Researcher: The target is ORF131, a structural protein from Bicaudavirus, or possibly one domain of it.

Target sequence: MAKYEPKKGDYAGGAVKILDMFENGQLGYPEVTLKLAGEEANARRAGDERTKEAIHAIVKMISDAMKPYRNKGSGFQSQPIPGEVIAQVTSNPEYQQAKAFLASPATQVRNIEREEVLSKGAKKLAQAMAS

Starting minibinder, 66 residues: MKKLTKKQKEFAKKLKEIAKKYENDSDISNEALEYAKKNGLLDSLDDFDFAYKALKSVFDEKYENA

Predicted structure:
């Protein structure tokens, strides 16, 4: 029996998926940063300041932990994130709290509802003001 | 360096096209990431810094001018 799954606007859930890949060593540094920027932008669009700030804080924690390694030359495009960086970030209580917030069912339900309301409201408002 | 390279100008133009294709900003960032990888825009820290700033600029424009 097929299970119903919500499909839209799940920027908090999208961020969690990216972070799971980060923790498993599946993303390079440019990849994790650019992918999270997209979900941060979705949260900003929705007016979801708390989710936006959680994603931004995680990006900063990863960037700060990566500083000693970014000075290596060629290969930057595919640069893996060192296990030491993953361990440093994932052991940080701020990271744990931010990820737990993003992963909570209440946050993900609320974010899907915000995205649907915002998308419909923004389209109606834009049409009314353009006329 | 204040002047954009040819690759950087082409990427900025491509980002505007990508931003028109998608309403979901994660789709924009994912396609931008793939384009940047294929076109040598992530080969160095300077390339990455430009690509990140260019993407953020597209999001800023999208929300400040809408």
């Amino acid at each position: 029996m097929a299970k119903y799954e919500p499909k839209k606007g799940d920027y908090a859930g999208g961020a969690v998926k990216i972070l799971d890949m980060f923790e498993n060593g599946q993303l390079g540094y440019p990849e994790v940063t650019l992918k999270l920027a997209g979900e941060e932008a979705n949260a900003r669009r929705a007016g979801d300041e708390r989710t936006k700030e959680a994603i931004h804080a995680i990006v900063k924690m990863i960037s700060d932990a990566m500083k000693p390694y970014r000075n290596k030359g060629s290969g930057f495009q595919s640069q893996p994130i060192p296990g030491e960086v993953i361990a440093q970030v994932t052991s940080n209580p701020e990271y744990q709290q931010a990820k737990a917030f993003l992963a909570s069912p209440a946050t993900q339900v609320r974010n899907i509802e915000r995205e649907e309301v915002l998308s419909k409201g923004a389209k109606k408002l834009a049409q009314a003001m353009a006329s | 360096m204040k002047k954009l390279t040819k690759k950087q100008k082409e990427f900025a133009k491509k980002l505007k096209e990508i931003a028109k294709k998608y309403e979901n900003d994660s789709d924009i960032s994912n396609e931008a990431l793939e384009y940047a990888k294929k076109n040598g825009l992530l080969d160095s820290l300077d390339d990455f810094d430009f690509a990140y700033k260019a993407l953020k600029s597209v999001f800023d424009e999208k929300y400040e001018n809408a």

Where is the site?

Modeller: Mainly along a helical stretch of the target, Tyr29 to Arg45, and a loop bearing Phe76 and Gln77. The binder faces it with helices 2 and 3. Every structure and binding outcome here is computed, not measured.

Researcher: Binder Asp25 touches target Ala41 and Asn42, and binder Phe59 covers target Gly38 and Ala41. Does Asp25Leu + Phe59Ser enhance binding?

Modeller: No, predicted binding is essentially unaltered, so the start remains the running best. The leucine adds contact with target Arg45, while the serine only grazes target Ala41. A gain and a loss may cancel.

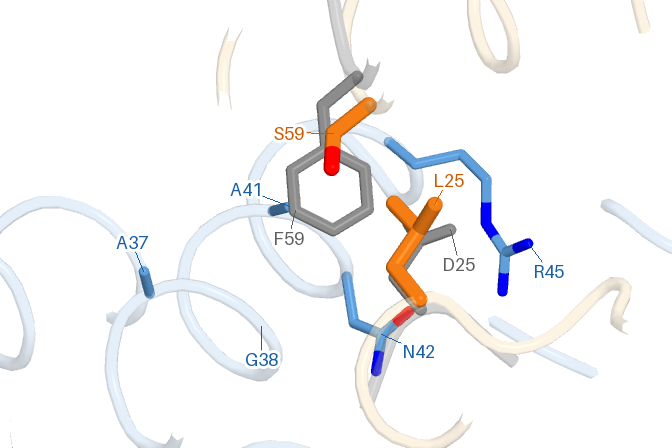
Asp25Leu + Phe59Ser, with old side chains gray, new ones orange, and target residues, including Ala41 and Arg45, blue. Only one of the repeated predictions is pictured each time, with dashes for its possible hydrogen bonds; some don't hold up in repeat predictions, and the text doesn't count them.

Researcher: Binder loop residue Leu42 meets target Pro30 and Gln77, sharing a backbone hydrogen bond with the latter. What is the impact of Leu42Gln + Phe59His?

Modeller: Predicted binding strength decreases, and no reliable pose emerges. Making two hydrophobic contacts more polar may be responsible.

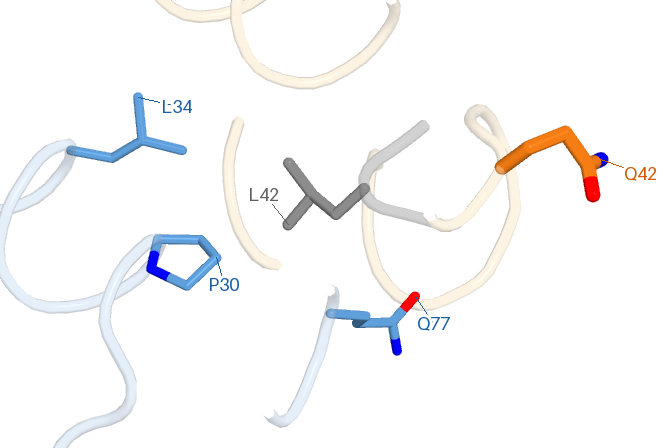
Leu42Gln laid onto the earlier pose, beside target Pro30, Leu34 and Gln77.

Researcher: Binder Leu33 lies against target Glu31, Leu34 and Lys35, while binder Leu55 skims that same Leu34. Does Leu33Asn + Leu55Glu improve complementarity?

Modeller: No, modelled binding worsens greatly, and the binder's placement is uncertain. Polar side chains probably make poor partners for target Leu34.

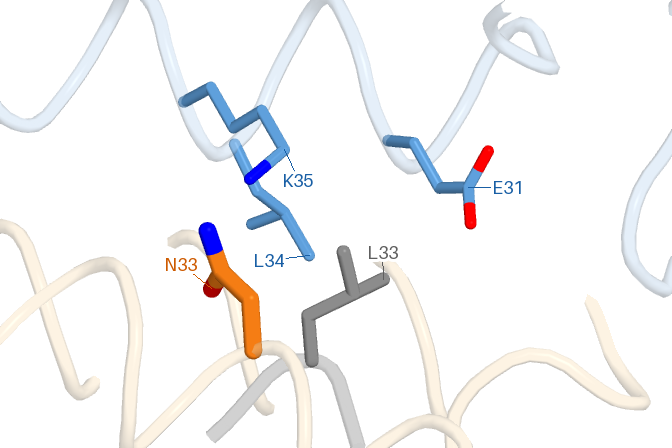
Leu33Asn with target Glu31, Leu34 and Lys35.

Researcher: Binder Ser26 touches target Glu39, and binder Tyr63 rests on target Arg44 and Arg45. Does Ser26Ala + Tyr63Phe enhance binding?

Modeller: Yes, predicted binding is greatly enhanced, making this the running best. Both positions keep their partners, and the alanine adds target Pro6. Binder Asp25 trades packing against target Asn42 for Gly38 and gains a salt bridge to target Arg45. Binder Ser29 now hydrogen-bonds to the target's Gly38 backbone. Alanine may steady helix 2, but neither mutation can be credited alone.

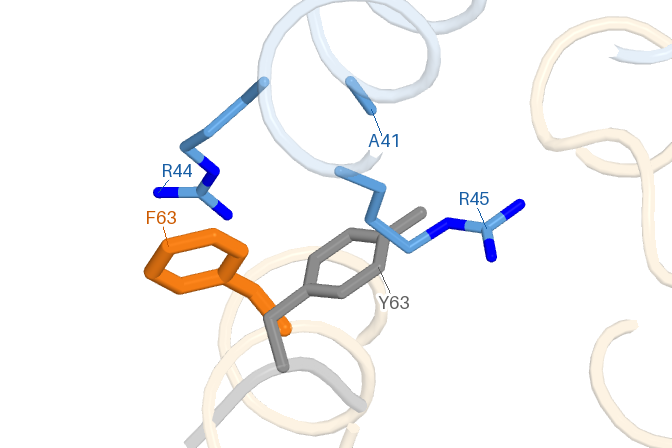
Tyr63Phe with target Ala41, Arg44 and Arg45.

Researcher: Binder Phe48, in helix 3, nestles among target Tyr29, Pro30, Thr33, Leu34 and Phe76. How does Leu33Pro + Phe48Ile affect binding strength?

Modeller: It is predicted to fall sharply, with no dependable pose. Proline probably distorts helix 2, and isoleucine may underfill the ring's space.

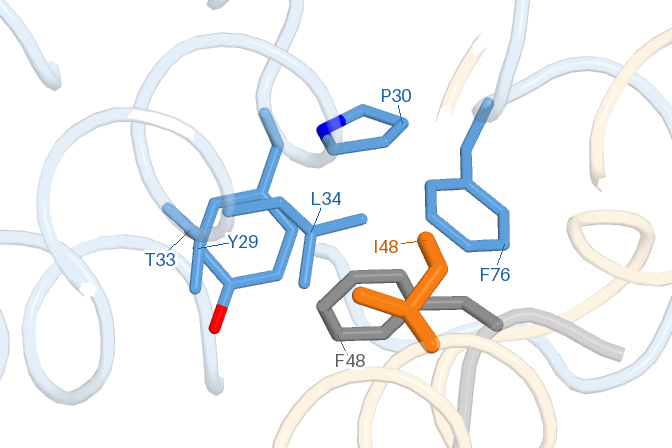
Phe48Ile among target Tyr29, Pro30, Thr33, Leu34 and Phe76.

Researcher: Binder Ala26 meets target Pro6 and Glu39, and binder Asn30 hydrogen-bonds to target Lys35. Does Ala26Met + Asn30Lys improve the fit?

Modeller: No, computed binding is far worse. The methionine reaches target Ile18, Lys35 and Glu39, but the new lysine finds no stable partner, and binder Leu33 loses target Lys35. Crowding or repulsion between the lysines could explain it.

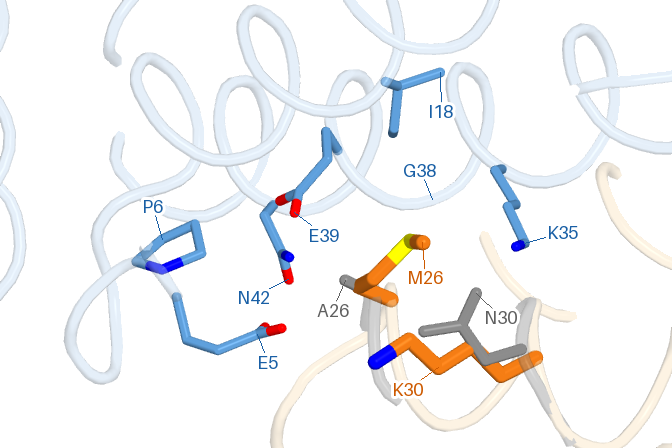
Ala26Met + Asn30Lys with target Pro6, Ile18, Lys35 and Glu39.

Researcher: The binder's terminal Ala66 makes no lasting target contact. Does Ala66Gln enhance binding?

Modeller: Yes, it enhances predicted binding and joins the running best. The longer side chain reaches target Arg45, probably extending the interface.

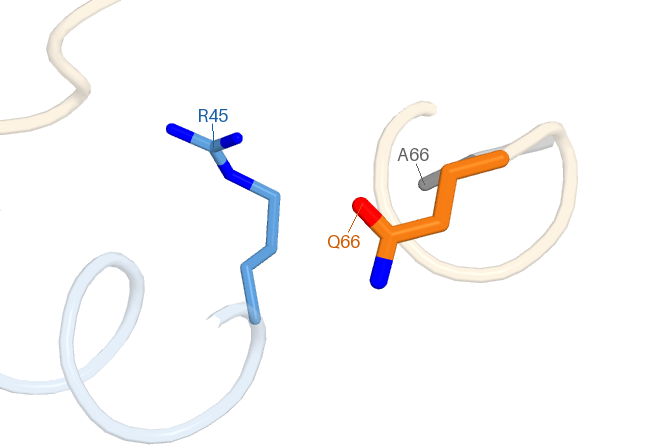
Ala66Gln beside target Arg45.

Researcher: Binder loop residue Ser44 brushes target Phe76, and binder Phe63 covers target Arg44 and Arg45. What is the impact of Ser44Gln + Phe63Leu?

Modeller: Expected binding strength is about the same, so neither is kept. The glutamine's contact stays marginal, and the leucine covers both arginines, suggesting that a ring is not essential there.

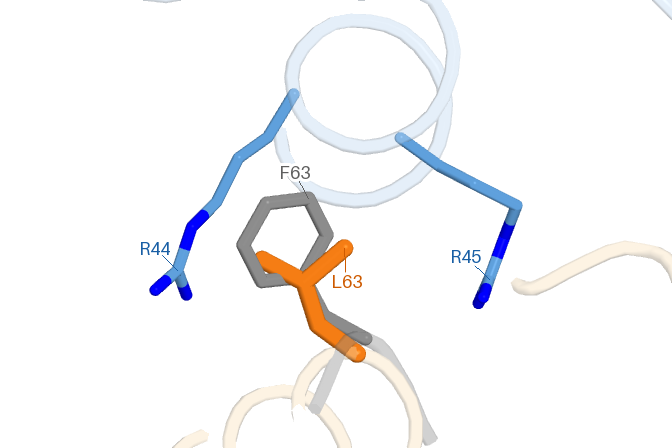
Phe63Leu with target Arg44 and Arg45.

Researcher: Binder Ser29, in helix 2, hydrogen-bonds to the target backbone at Leu34 and Gly38. Does Ser29Gln improve complementarity?

Modeller: No, predicted binding worsens severely, leaving no trustworthy pose. Serine's short reach seems to suit this close approach of helices, where glutamine probably lacks room.

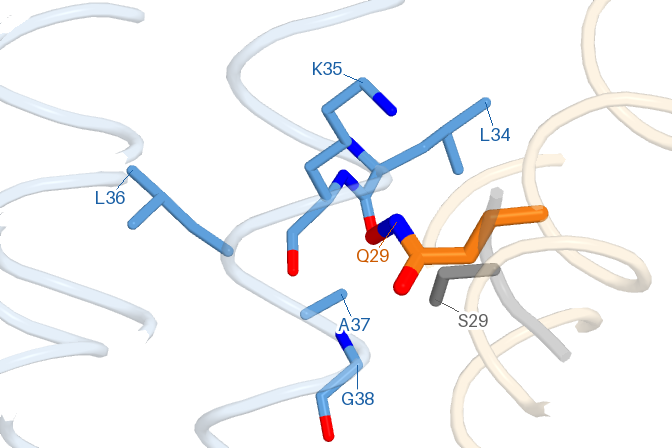
Ser29Gln beside target Leu34 through Gly38.

Researcher: Binder Leu45, in helix 3, leans on target Arg70 and Phe76. Does Leu45Ile enhance binding?

Modeller: No, modelled binding is practically unaltered, and leucine stays. Isoleucine keeps both partners and adds target Asn71, but presumably offers similar hydrophobic bulk.

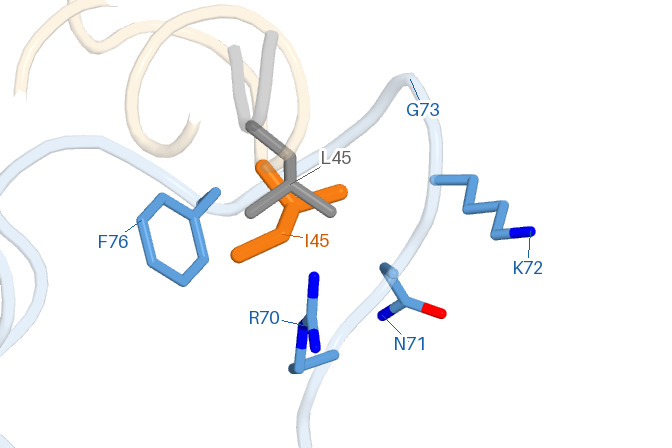
Leu45Ile with target Arg70, Asn71 and Phe76.

Researcher: Asn30Tyr + Leu45Trp replaces that leucine and the hydrogen-bond partner of target Lys35. What happens to binding strength?

Modeller: It is predicted to stay about level, so the running best stands. The tyrosine touches target Lys35 without the hydrogen bond. The tryptophan spans target Tyr29, Met66, Arg70 and Phe76, while binder Leu42 loses its packing against target Gln77. These changes may offset each other.

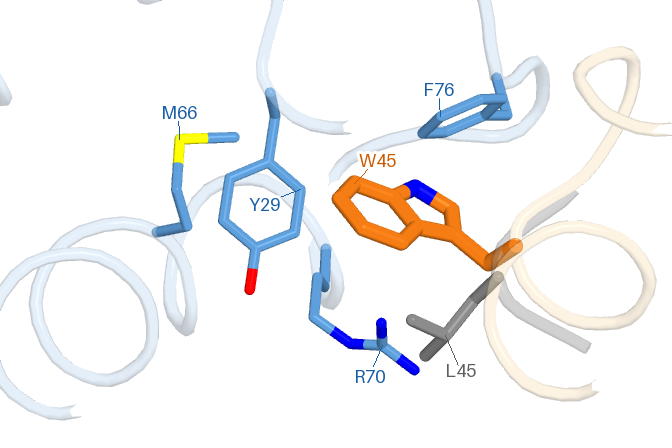
Leu45Trp with target Tyr29, Met66, Arg70 and Phe76.

Researcher: Binder Phe59 covers target Ala37, Gly38 and Ala41, with a backbone hydrogen bond to target Arg44. Binder Gln66 touches target Arg45. Does Phe59Tyr + Gln66Glu improve the fit?

Modeller: No, computed binding worsens. The glutamate gains a salt bridge to target Arg45, but the tyrosine loses target Ala37 and the hydrogen bond. Its hydroxyl may suit this nonpolar patch poorly, though the two effects are not separated.

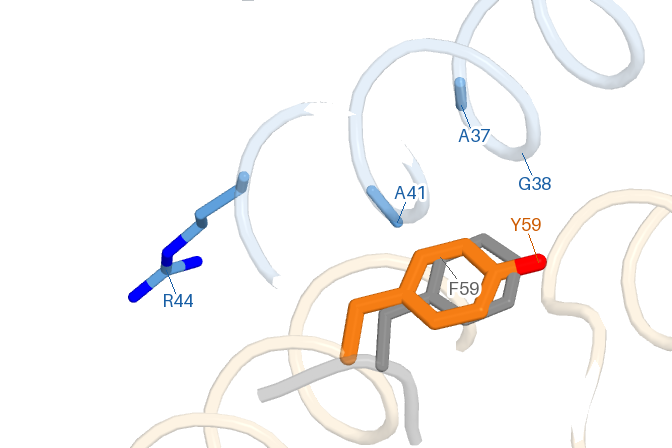
Phe59Tyr with target Ala37, Gly38, Ala41 and Arg44.

Researcher: Binder Leu33 still sits against target Glu31, Leu34 and Lys35. Does Leu33Phe enhance binding?

Modeller: No, predicted binding hardly moves, and leucine is retained. The ring exchanges target Lys35 for Pro30. Binder Asn30 loses its hydrogen bond, and binder Lys37 its salt bridge to target Glu31, perhaps cancelling any benefit from the larger surface.

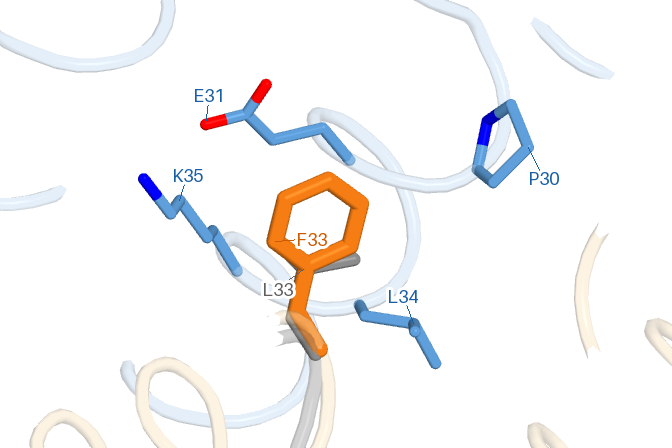
Leu33Phe with target Pro30, Glu31, Leu34 and Lys35.

Researcher: Binder Leu45 meets target Arg70 and Phe76, and binder Tyr52 meets target Thr33 and Leu34. What is the impact of Leu45Trp + Tyr52Leu?

Modeller: Predicted binding strength increases, and this becomes the running best. The tryptophan adds target Tyr29, and the new leucine keeps the tyrosine's partners. Binder Lys37 gains packing against target Glu31, while binder Leu42 loses it against target Gln77. Tryptophan brings no net gain alongside Asn30Tyr, so either that mutation masks its benefit or Tyr52Leu contributes here.

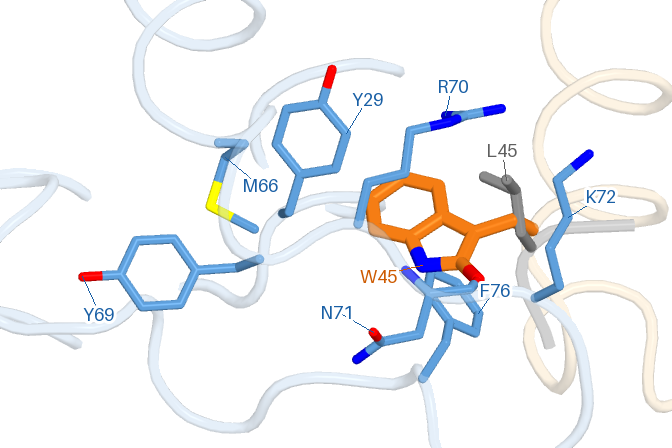
Leu45Trp with target residues including Tyr29, Arg70 and Phe76.

Researcher: Binder Phe63 lies across target Arg44 and Arg45, and binder Gln66 hydrogen-bonds to the latter. Does Phe63Asp + Gln66Leu improve complementarity?

Modeller: No, modelled binding is much worse. The aspartate forms salt bridges with both arginines but loses packing against target Arg45, and the leucine has no steady partner. Binder Asp25, Leu33 and Leu55 also shed contacts. Exposed charge pairs may not repay the lost packing and hydrogen bond.

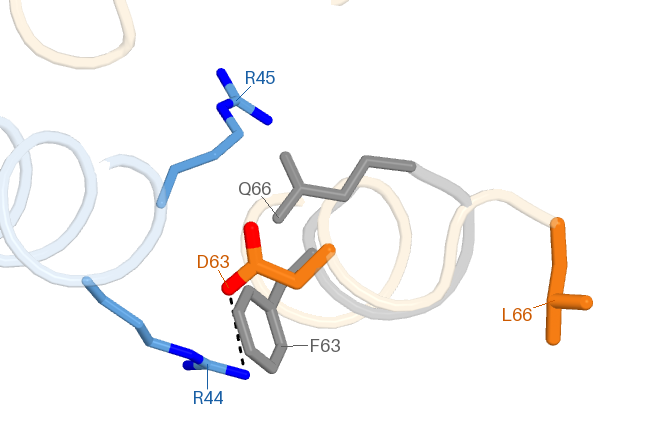
Phe63Asp + Gln66Leu with target Arg44 and Arg45.

Researcher: Binder Asp25 has its salt bridge to target Arg45, and binder Phe48 its niche by target Tyr29, Leu34 and Phe76. Does Asp25Ala + Phe48Met enhance binding?

Modeller: No, it reduces predicted binding. The alanine keeps the backbone hydrogen bond to target Asn42 but forfeits the salt bridge, and methionine retains the ring's partners. Binder Phe59 and Phe63 lose target Ala37 and Arg44, respectively. The missing charge or methionine's flexibility could be responsible.

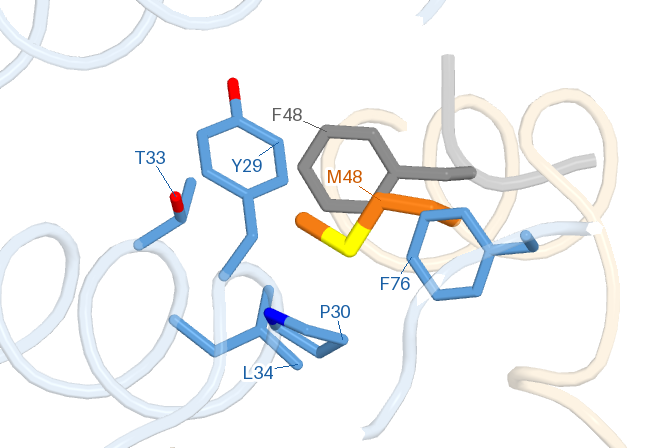
Phe48Met among target Tyr29, Pro30, Thr33, Leu34 and Phe76.

Researcher: Which design is best overall?

Modeller: The one carrying Ser26Ala + Leu45Trp + Tyr52Leu + Tyr63Phe + Ala66Gln. It is predicted to bind far better than the start, with a confidently modelled interface.

Final sequence: MKKLTKKQKEFAKKLKEIAKKYENDADISNEALEYAKKNGLLDSWDDFDFALKALKSVFDEKFENQ

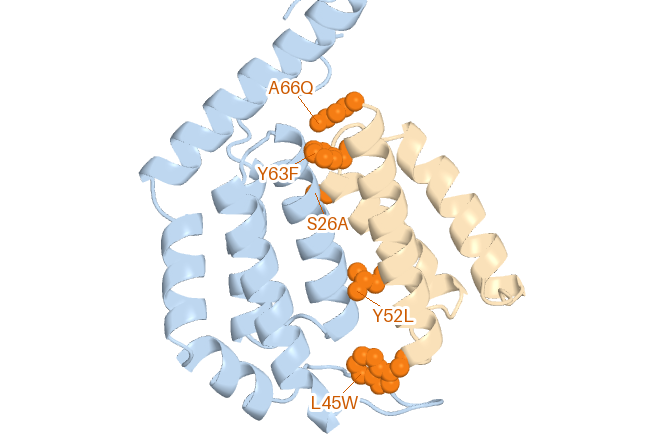
The final complex, with the target pale blue, the binder pale orange and side chains that differ from the start as orange spheres.

Researcher: What does this target want from a binder?

Modeller: The predictions favor a hydrophobic face: binder Leu33, Phe48, Leu52 and Leu55 around target Leu34, binder Leu42 against target Pro30, and binder Phe59 over target Gly38 and Ala41. Binder position 45 accepts several hydrophobic side chains beside target Phe76, with tryptophan faring best when paired with binder Leu52.

In binder helix 2, they favor small residues, Ala26 and especially Ser29, with Asp25, Asn30 and Lys37 as polar partners for target Arg45, Lys35 and Glu31. The target's Arg44 and Arg45 seem to suit nonpolar cover at binder position 63, flanked by binder Asp60 and Gln66.

They argue against a longer side chain at binder position 29 and, from paired mutations only, against polar residues in the hydrophobic face, proline in helix 2, and giving up packing for extra salt bridges.